Interviewer: The target is Transcription elongation factor GreA/GreB C-terminal domain-containing protein, from Cytophagales: MTNRIISKLDYQRLKKRIEQAKINARVSPTQLMKLVRGVDGATLLDPVKIPSDVVTMNSVVSLEYIDMDKHLDICLVYPEEADGARNRISIFAPLATALLGCQRGTVANLTTPFGSINIRINQILYQPEAAGDFSR

The starting nanobody is: QVQLVESGGGLVQAGGSLRLSCAASGFTHPPLVGAWYRQAPGKEREWVAAIRIATGAAKYADSVKGRFTISRDNAKNTVYLQMNSLKPEDTAVYYCYVQDPDEYWGQGTQVTVSA

Backbone model:
């Protein structure tokens, strides 16, 4: 299993939303547990120490859908900032949960009603930590 | 904002047909997958059919194979479910589902099949 890298700042912010989601029935227990397990198993680093090729909260990530002619840029955001029209994807969405803390080049699996799809992290177009942006 | 709007439900006699439509708006790119689910009173929501939007490739639950056809019109951002040879056990609220990059659900449309 690939170990995830998550900043201590993101961890604090995620933990708060995870606790809120346990009370709020709008996130499936199964999906919530996938995020919890990923976060609990992660290596935690100070934000300034996060490698620039790791997907973090508020990162903009270029994705390649393997074996398809499809590419997409997304931003991983907290649930209150989600906006599908702008490809701002809640961390509780299955794709975002699969990407958080992963390095460029990692292949994530997305389960759909049609079948499973592999998605590669092609580039990290913006990472707050690399840009010195810790206010988000 | 992303919206899914179902239409085409209603009351029909057994053996009849209905065509459900799901118009998708607010996306900046074509979705990856479209699907239909249904939920009968007192039962769990169940998957009915799915379609890969780019290619039109489709899959069906065993209970509807040969009777239902899922399709899409990419120019209209619309997913369809043609339901033929309807049976009373097909009575349910039918939900449109779209995935990419997140999951989106419609509000549901009632289909009632009378004997």

Designer: All the structures and binding outcomes here are computed predictions, and none has been measured.

Interviewer: Numbering each chain sequentially, what does p.Asp100Ser do in the nanobody's CDR3?

Designer: Asp100 has a hydrogen bond to target Tyr65 and a salt bridge to target Lys70. With serine, predicted binding is far weaker, and the nanobody cannot be placed reliably. Serine probably lacks the charge and reach to serve those partners.

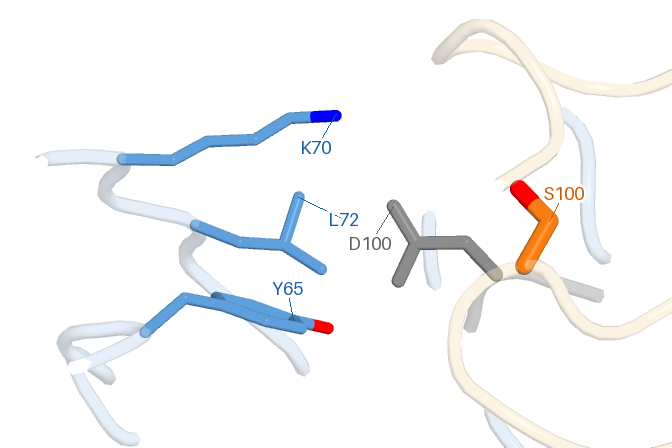
The p.Asp100Ser change, with the old side chain gray, the new one orange, and target Tyr65, Lys70 and Leu72 blue. Dashes in these pictures mark polar contacts in a single prediction; the description keeps to bonds found in a majority of the models.

Interviewer: What about p.Pro101Ser, next door?

Designer: Pro101 rests against target Leu72, Ile89 and Leu95. The modelled interaction is about the same, so the starting design remains the incumbent. Serine keeps only Ile89, and some contacts elsewhere disappear, including Asp100's hydrogen bond. The contacts don't explain why this costs so little.

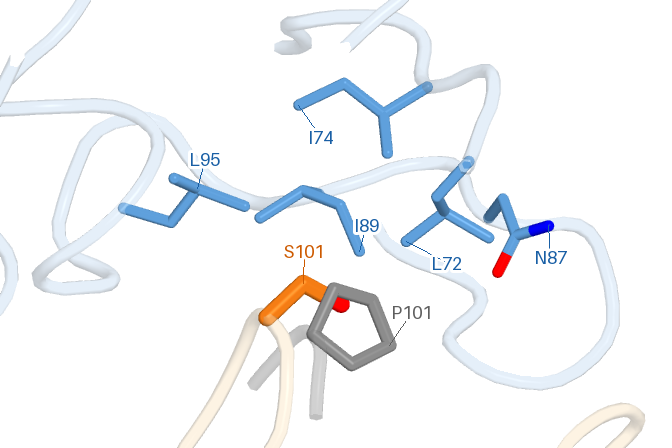
The p.Pro101Ser change near target Leu72, Ile89 and Leu95.

Interviewer: How does p.His29Tyr/p.Leu32Val fare in CDR1?

Designer: His29 touches target Leu72 and hydrogen-bonds to Asn87, while the binder's Leu32 meets target Tyr65, Met68 and Ile117. This variant outperforms the start in silico and becomes the incumbent. Tyr29 lies against target Leu72 and Asn87, Val32 meets target Met68 and Lys70, and Asp100 now also nestles against target Tyr65. The smaller valine may give Asp100 room, but neither change can be credited alone.

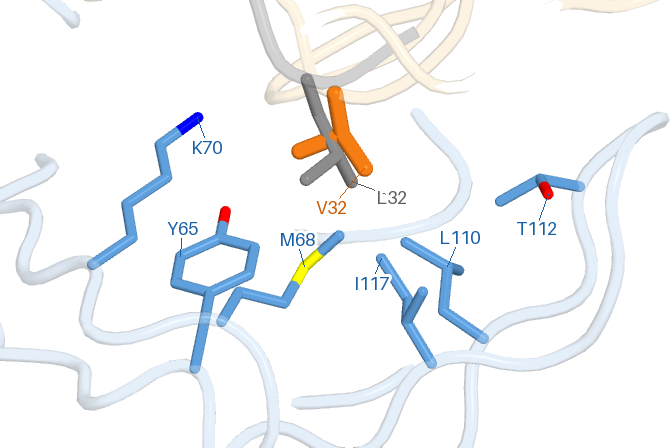
The p.Leu32Val change with target Tyr65, Met68, Lys70 and Ile117.

Interviewer: On that background, what happens with p.Asp100Glu?

Designer: The aspartate both leans on target Tyr65 and hydrogen-bonds to it. The modelled interaction gets much weaker, leaving no dependable arrangement to inspect. Glutamate keeps the negative charge but adds a methylene group, which suggests that the carboxylate's exact placement matters.

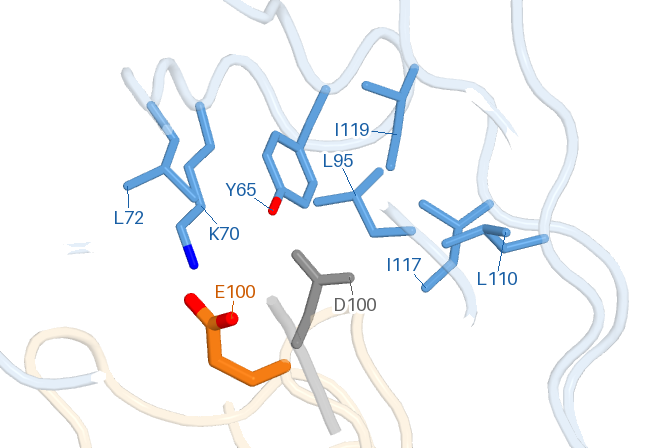
The p.Asp100Glu change beside target Tyr65, Lys70 and Leu72.

Interviewer: And p.Val32Tyr/p.Asp100Phe?

Designer: Val32 contacts target Met68 and Lys70, and Asp100 engages target Tyr65. The pair is strongly disfavored by the calculation, and its binding geometry is uncertain. The rings may crowd each other, and phenylalanine cannot replace the hydrogen bond, but their effects aren't separable.

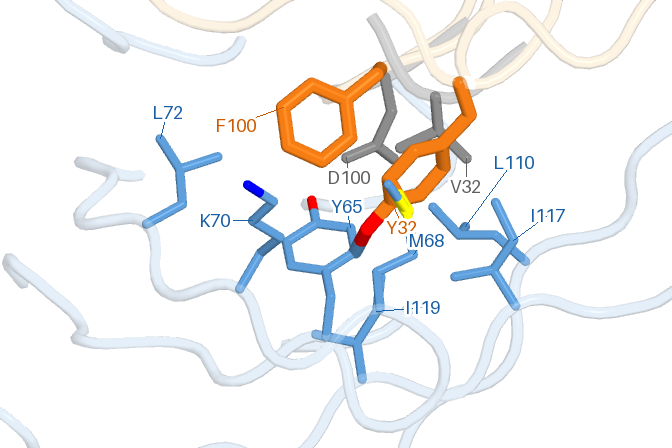
The p.Val32Tyr/p.Asp100Phe changes among target Tyr65, Met68, Lys70 and Ile117.

Interviewer: What comes of p.Val33Thr/p.Asp102Arg?

Designer: Val33 in CDR1 sits against target Thr112, Pro113 and Phe114, and Asp102 in CDR3 touches target Ala93. This variant is expected to be a far weaker binder, with no trustworthy contacts to read. A hydroxyl in a nonpolar patch could be responsible, as could the bulky charge reversal, or both.

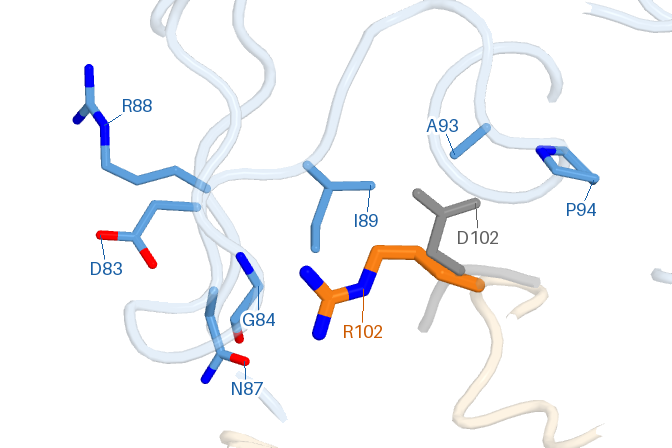
The p.Asp102Arg change, laid onto the earlier design's pose, near target Asp83, Ile89, Ala93 and Pro94.

Interviewer: How about p.Asp100Tyr by itself?

Designer: It replaces the carboxylate bonded to target Tyr65. Predicted binding is much weaker, and the complex is poorly defined. Tyrosine can form hydrogen bonds, but its hydroxyl sits at the end of a large ring, probably too far out to substitute.

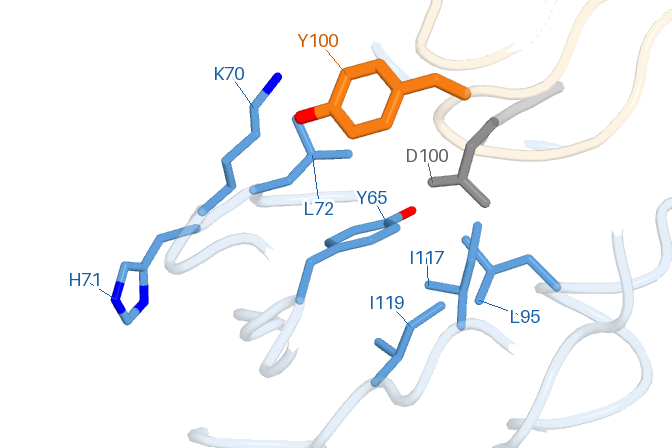
The p.Asp100Tyr change with target Tyr65, Lys70, His71 and Leu72.

Interviewer: And p.Asp100Lys?

Designer: Again the starting point is aspartate against target Tyr65. The variant underperforms by a wide margin in silico and has no reliable placement. Lysine is long and positive, so it plausibly fits poorly and repels the target's nearby Lys70.

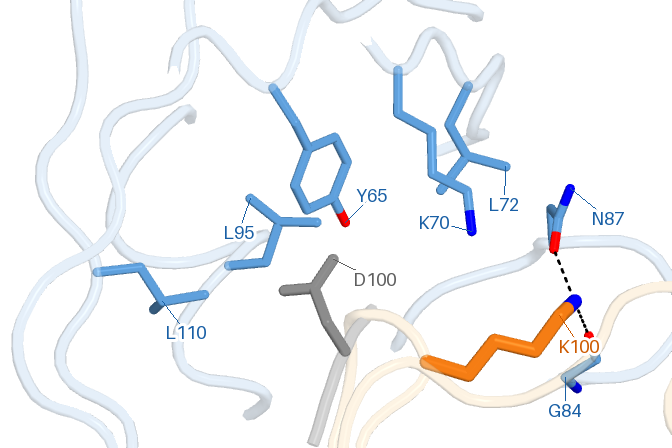
The p.Asp100Lys change near target Tyr65, Lys70 and Leu72.

Interviewer: In CDR2, what does p.Ala57Val do?

Designer: Ala57 touches target Phe114. Predicted binding is essentially unchanged, and alanine stays. Valine meets the same ring and finds no new partner, so its extra bulk seems tolerated without being useful.

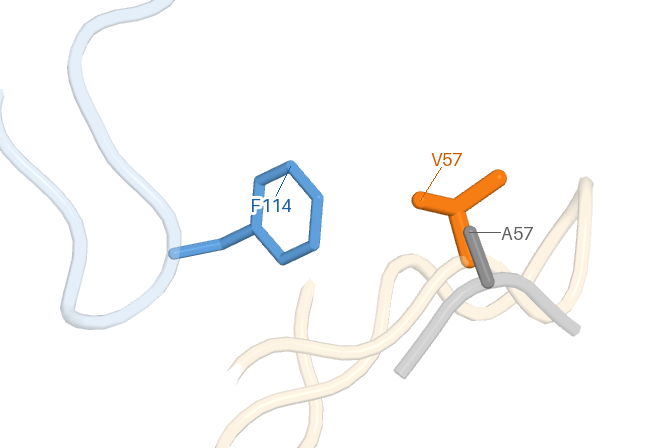
The p.Ala57Val change beside target Phe114.

Interviewer: What about p.Arg52His in the same loop?

Designer: Arg52 also lies against target Phe114. The modelled interaction gets far weaker. Histidine still touches that ring, while the binder's Val32 loses target Lys70, which hardly explains so large a drop. Arginine's long chain and flat, charged tip may suit the aromatic surface better.

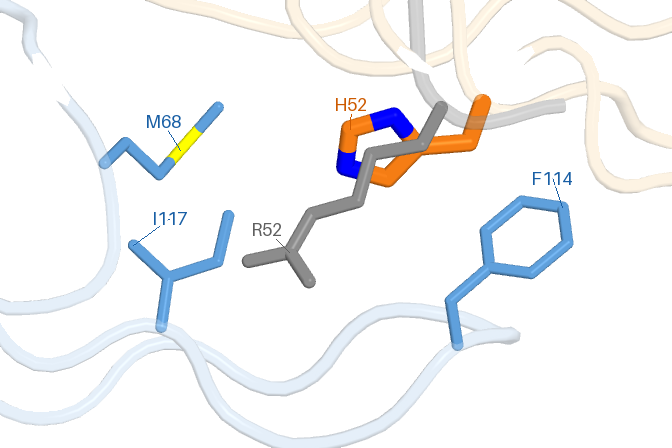
The p.Arg52His change with target Met68, Phe114 and Ile117.

Interviewer: How does p.Tyr97Val compare?

Designer: Tyr97, at the base of CDR3, rests on target Pro113. Predicted binding is weaker. Valine makes no consistent target contact, and the binder's Val33, Ala35 and Tyr37 lose Pro113 too. Arg52 and Lys59 gain hydrogen bonds to the target backbone and Pro101 regains target Leu95, without making up the loss. The tyrosine ring probably helps keep Pro113 seated.

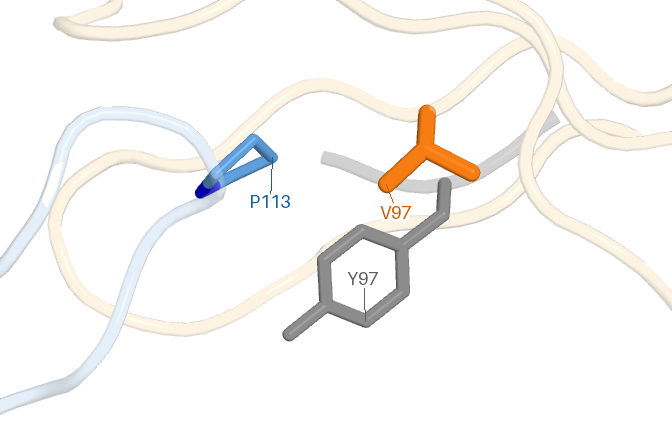
The p.Tyr97Val change next to target Pro113.

Interviewer: What happens with p.Asp100Gly?

Designer: This removes the side chain that engages target Tyr65. The calculation heavily disfavors it and gives no credible bound arrangement. Glycine cannot crowd anything, so the likely cause is lost polar contact, perhaps with a floppier loop.

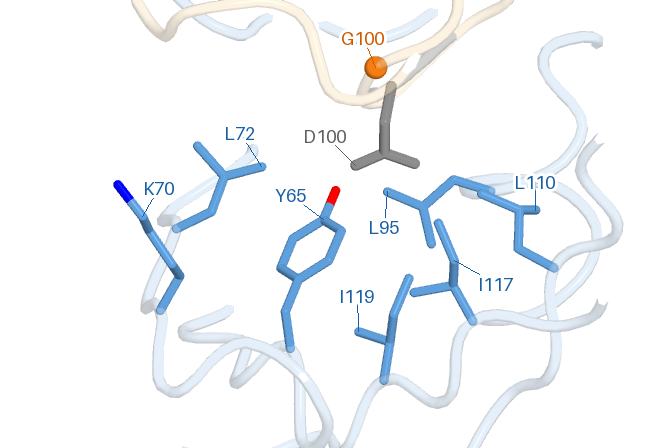
The p.Asp100Gly change near target Tyr65, Lys70 and Leu72.

Interviewer: And p.Pro101Ala?

Designer: In the incumbent, Pro101 contacts target Leu72 and Ile89. The modelled interaction gets stronger, so alanine is carried forward. It touches only Ile89, and Asp100 sits less closely against target Tyr65, so the contacts don't explain the gain. Alanine may relax the backbone while staying nonpolar. The more polar serine brings no gain, though on a different background.

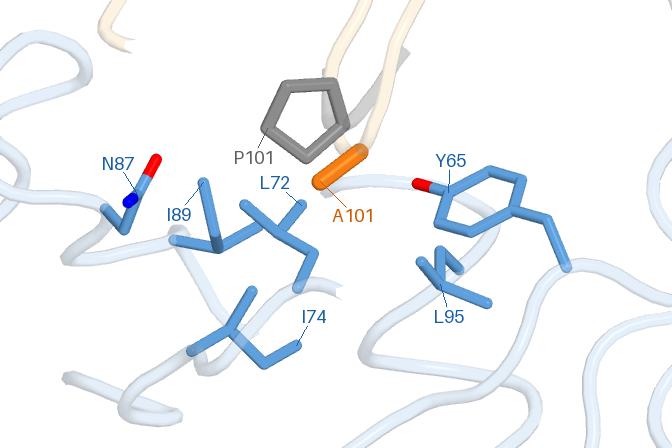
The p.Pro101Ala change among target Tyr65, Leu72, Ile89 and Leu95.

Interviewer: What does p.Ile51His do in CDR2?

Designer: Ile51 only grazes target Phe114. The variant performs about equally in silico and is not kept. Histidine is just as marginal a contact, suggesting that this side chain contributes little to the interface.

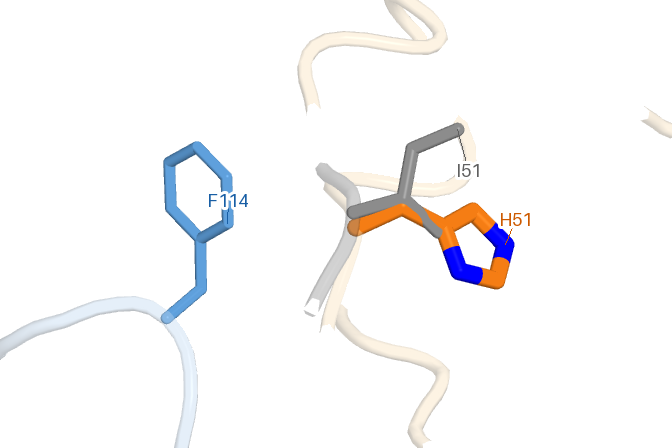
The p.Ile51His change with target Phe114.

Interviewer: How about p.Tyr104Phe, at the end of CDR3?

Designer: Tyr104 lightly brushes target Gly84 and Ile89. The variant is expected to be a weaker binder. Phenylalanine retains only the faint contact with Gly84. The hydroxyl may help support the loop, but such slight contacts leave the reason unclear.

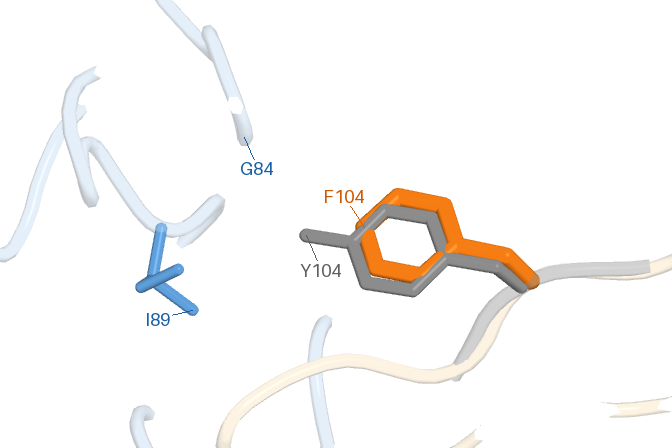
The p.Tyr104Phe change near target Gly84 and Ile89.

Interviewer: What comes of p.Arg52Tyr/p.Asp102Met?

Designer: Arg52 now contacts target Met68 and Phe114, and Asp102 contacts target Ile89 and Ala93. Predicted binding is far weaker, and the nanobody's position is uncertain. Losing arginine could be enough, given the histidine result, but the change at 102 may contribute too.

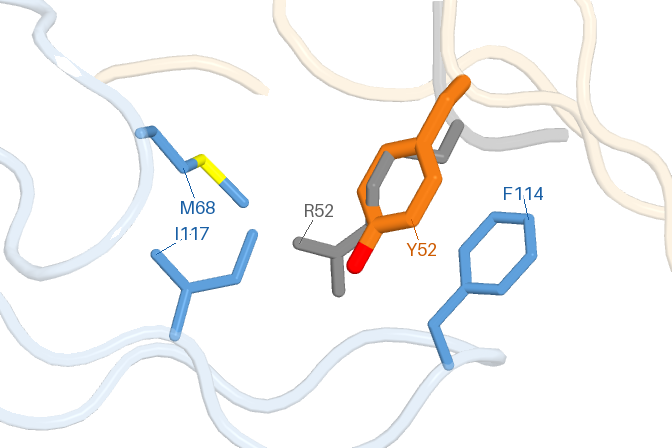
The p.Arg52Tyr change beside target Met68, Phe114 and Ile117.

Interviewer: And p.Pro30Ile in CDR1?

Designer: Pro30 hydrogen-bonds through its backbone to target Lys70. Isoleucine is favored by the calculation, and this variant becomes the incumbent. The backbone bond persists, Asp100 settles against target Tyr65 again, and Val32 loses target Lys70. With no new contact from the isoleucine side chain, the benefit is probably indirect, through loop shape.

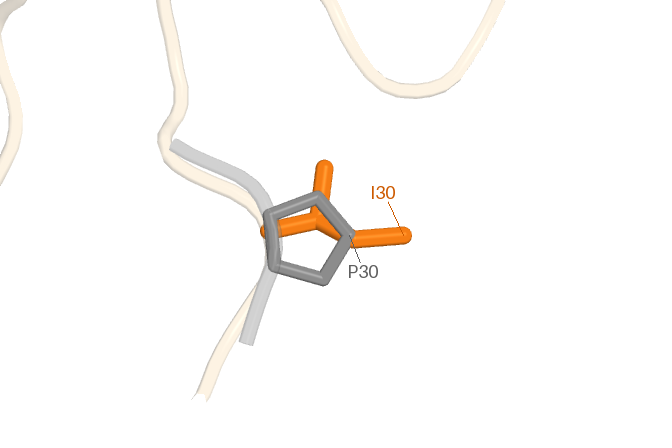
The p.Pro30Ile change, with no target residue close enough to be drawn.

Interviewer: What does p.Ala101Asp do?

Designer: Ala101 sits against target Ile89. The modelled interaction gets much weaker. Aspartate keeps that contact and adds a backbone-to-backbone hydrogen bond with target Leu95, but Asp100 loses its bond to target Tyr65. The binder's Val2 and Val33 also lose target Gly84 and Pro113, respectively. A charge in this hydrophobic patch, beside another aspartate, probably shifts the fit.

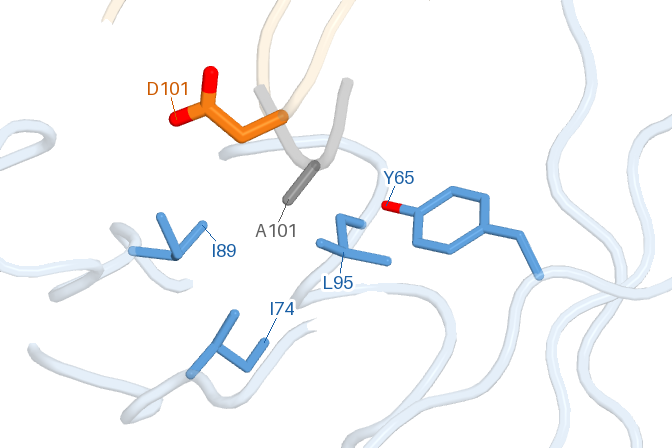
The p.Ala101Asp change among target Tyr65, Ile74, Ile89 and Leu95.

Interviewer: Which design comes out best overall?

Designer: The one carrying p.His29Tyr/p.Pro30Ile/p.Leu32Val/p.Pro101Ala. It is expected to be a far stronger binder than the start, and its interface is predicted with confidence. Its sequence is: QVQLVESGGGLVQAGGSLRLSCAASGFTYIPVVGAWYRQAPGKEREWVAAIRIATGAAKYADSVKGRFTISRDNAKNTVYLQMNSLKPEDTAVYYCYVQDADEYWGQGTQVTVSA

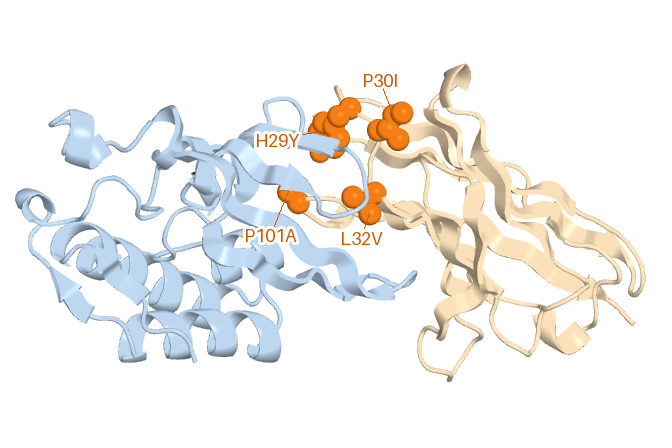
The whole final complex, with the target pale blue, the binder pale orange and the side chains that differ from the start as orange spheres.

Interviewer: So what does this target want from a binder?

Designer: Most clearly, the predictions favor aspartate at binder position 100, where it hydrogen-bonds to target Tyr65 and forms a salt bridge with Lys70 in the final model. Smaller, aromatic and positive replacements all fare far worse, as does glutamate.

They also favor a snug seat for target Pro113 and Phe114. The binder's Val33, Ala35, Tyr37, Ala50 and Tyr97 surround the proline, while Val33, Ala50, Arg52, Ala57 and Lys59 meet the phenylalanine. Single changes support keeping the long arginine at 52 and the aromatic ring at 97.

At binder position 101, facing target Ile89, the calculation prefers small, nonpolar alanine and argues against a negative charge. In CDR1 it favors Tyr29 with Val32, as a pair, and isoleucine over proline at 30, with the backbone bond to target Lys70 intact. Positions 51 and 57 show some latitude. Tyr104 is better left with its hydroxyl, and replacing Asp102 deserves caution, although that evidence comes only from paired changes.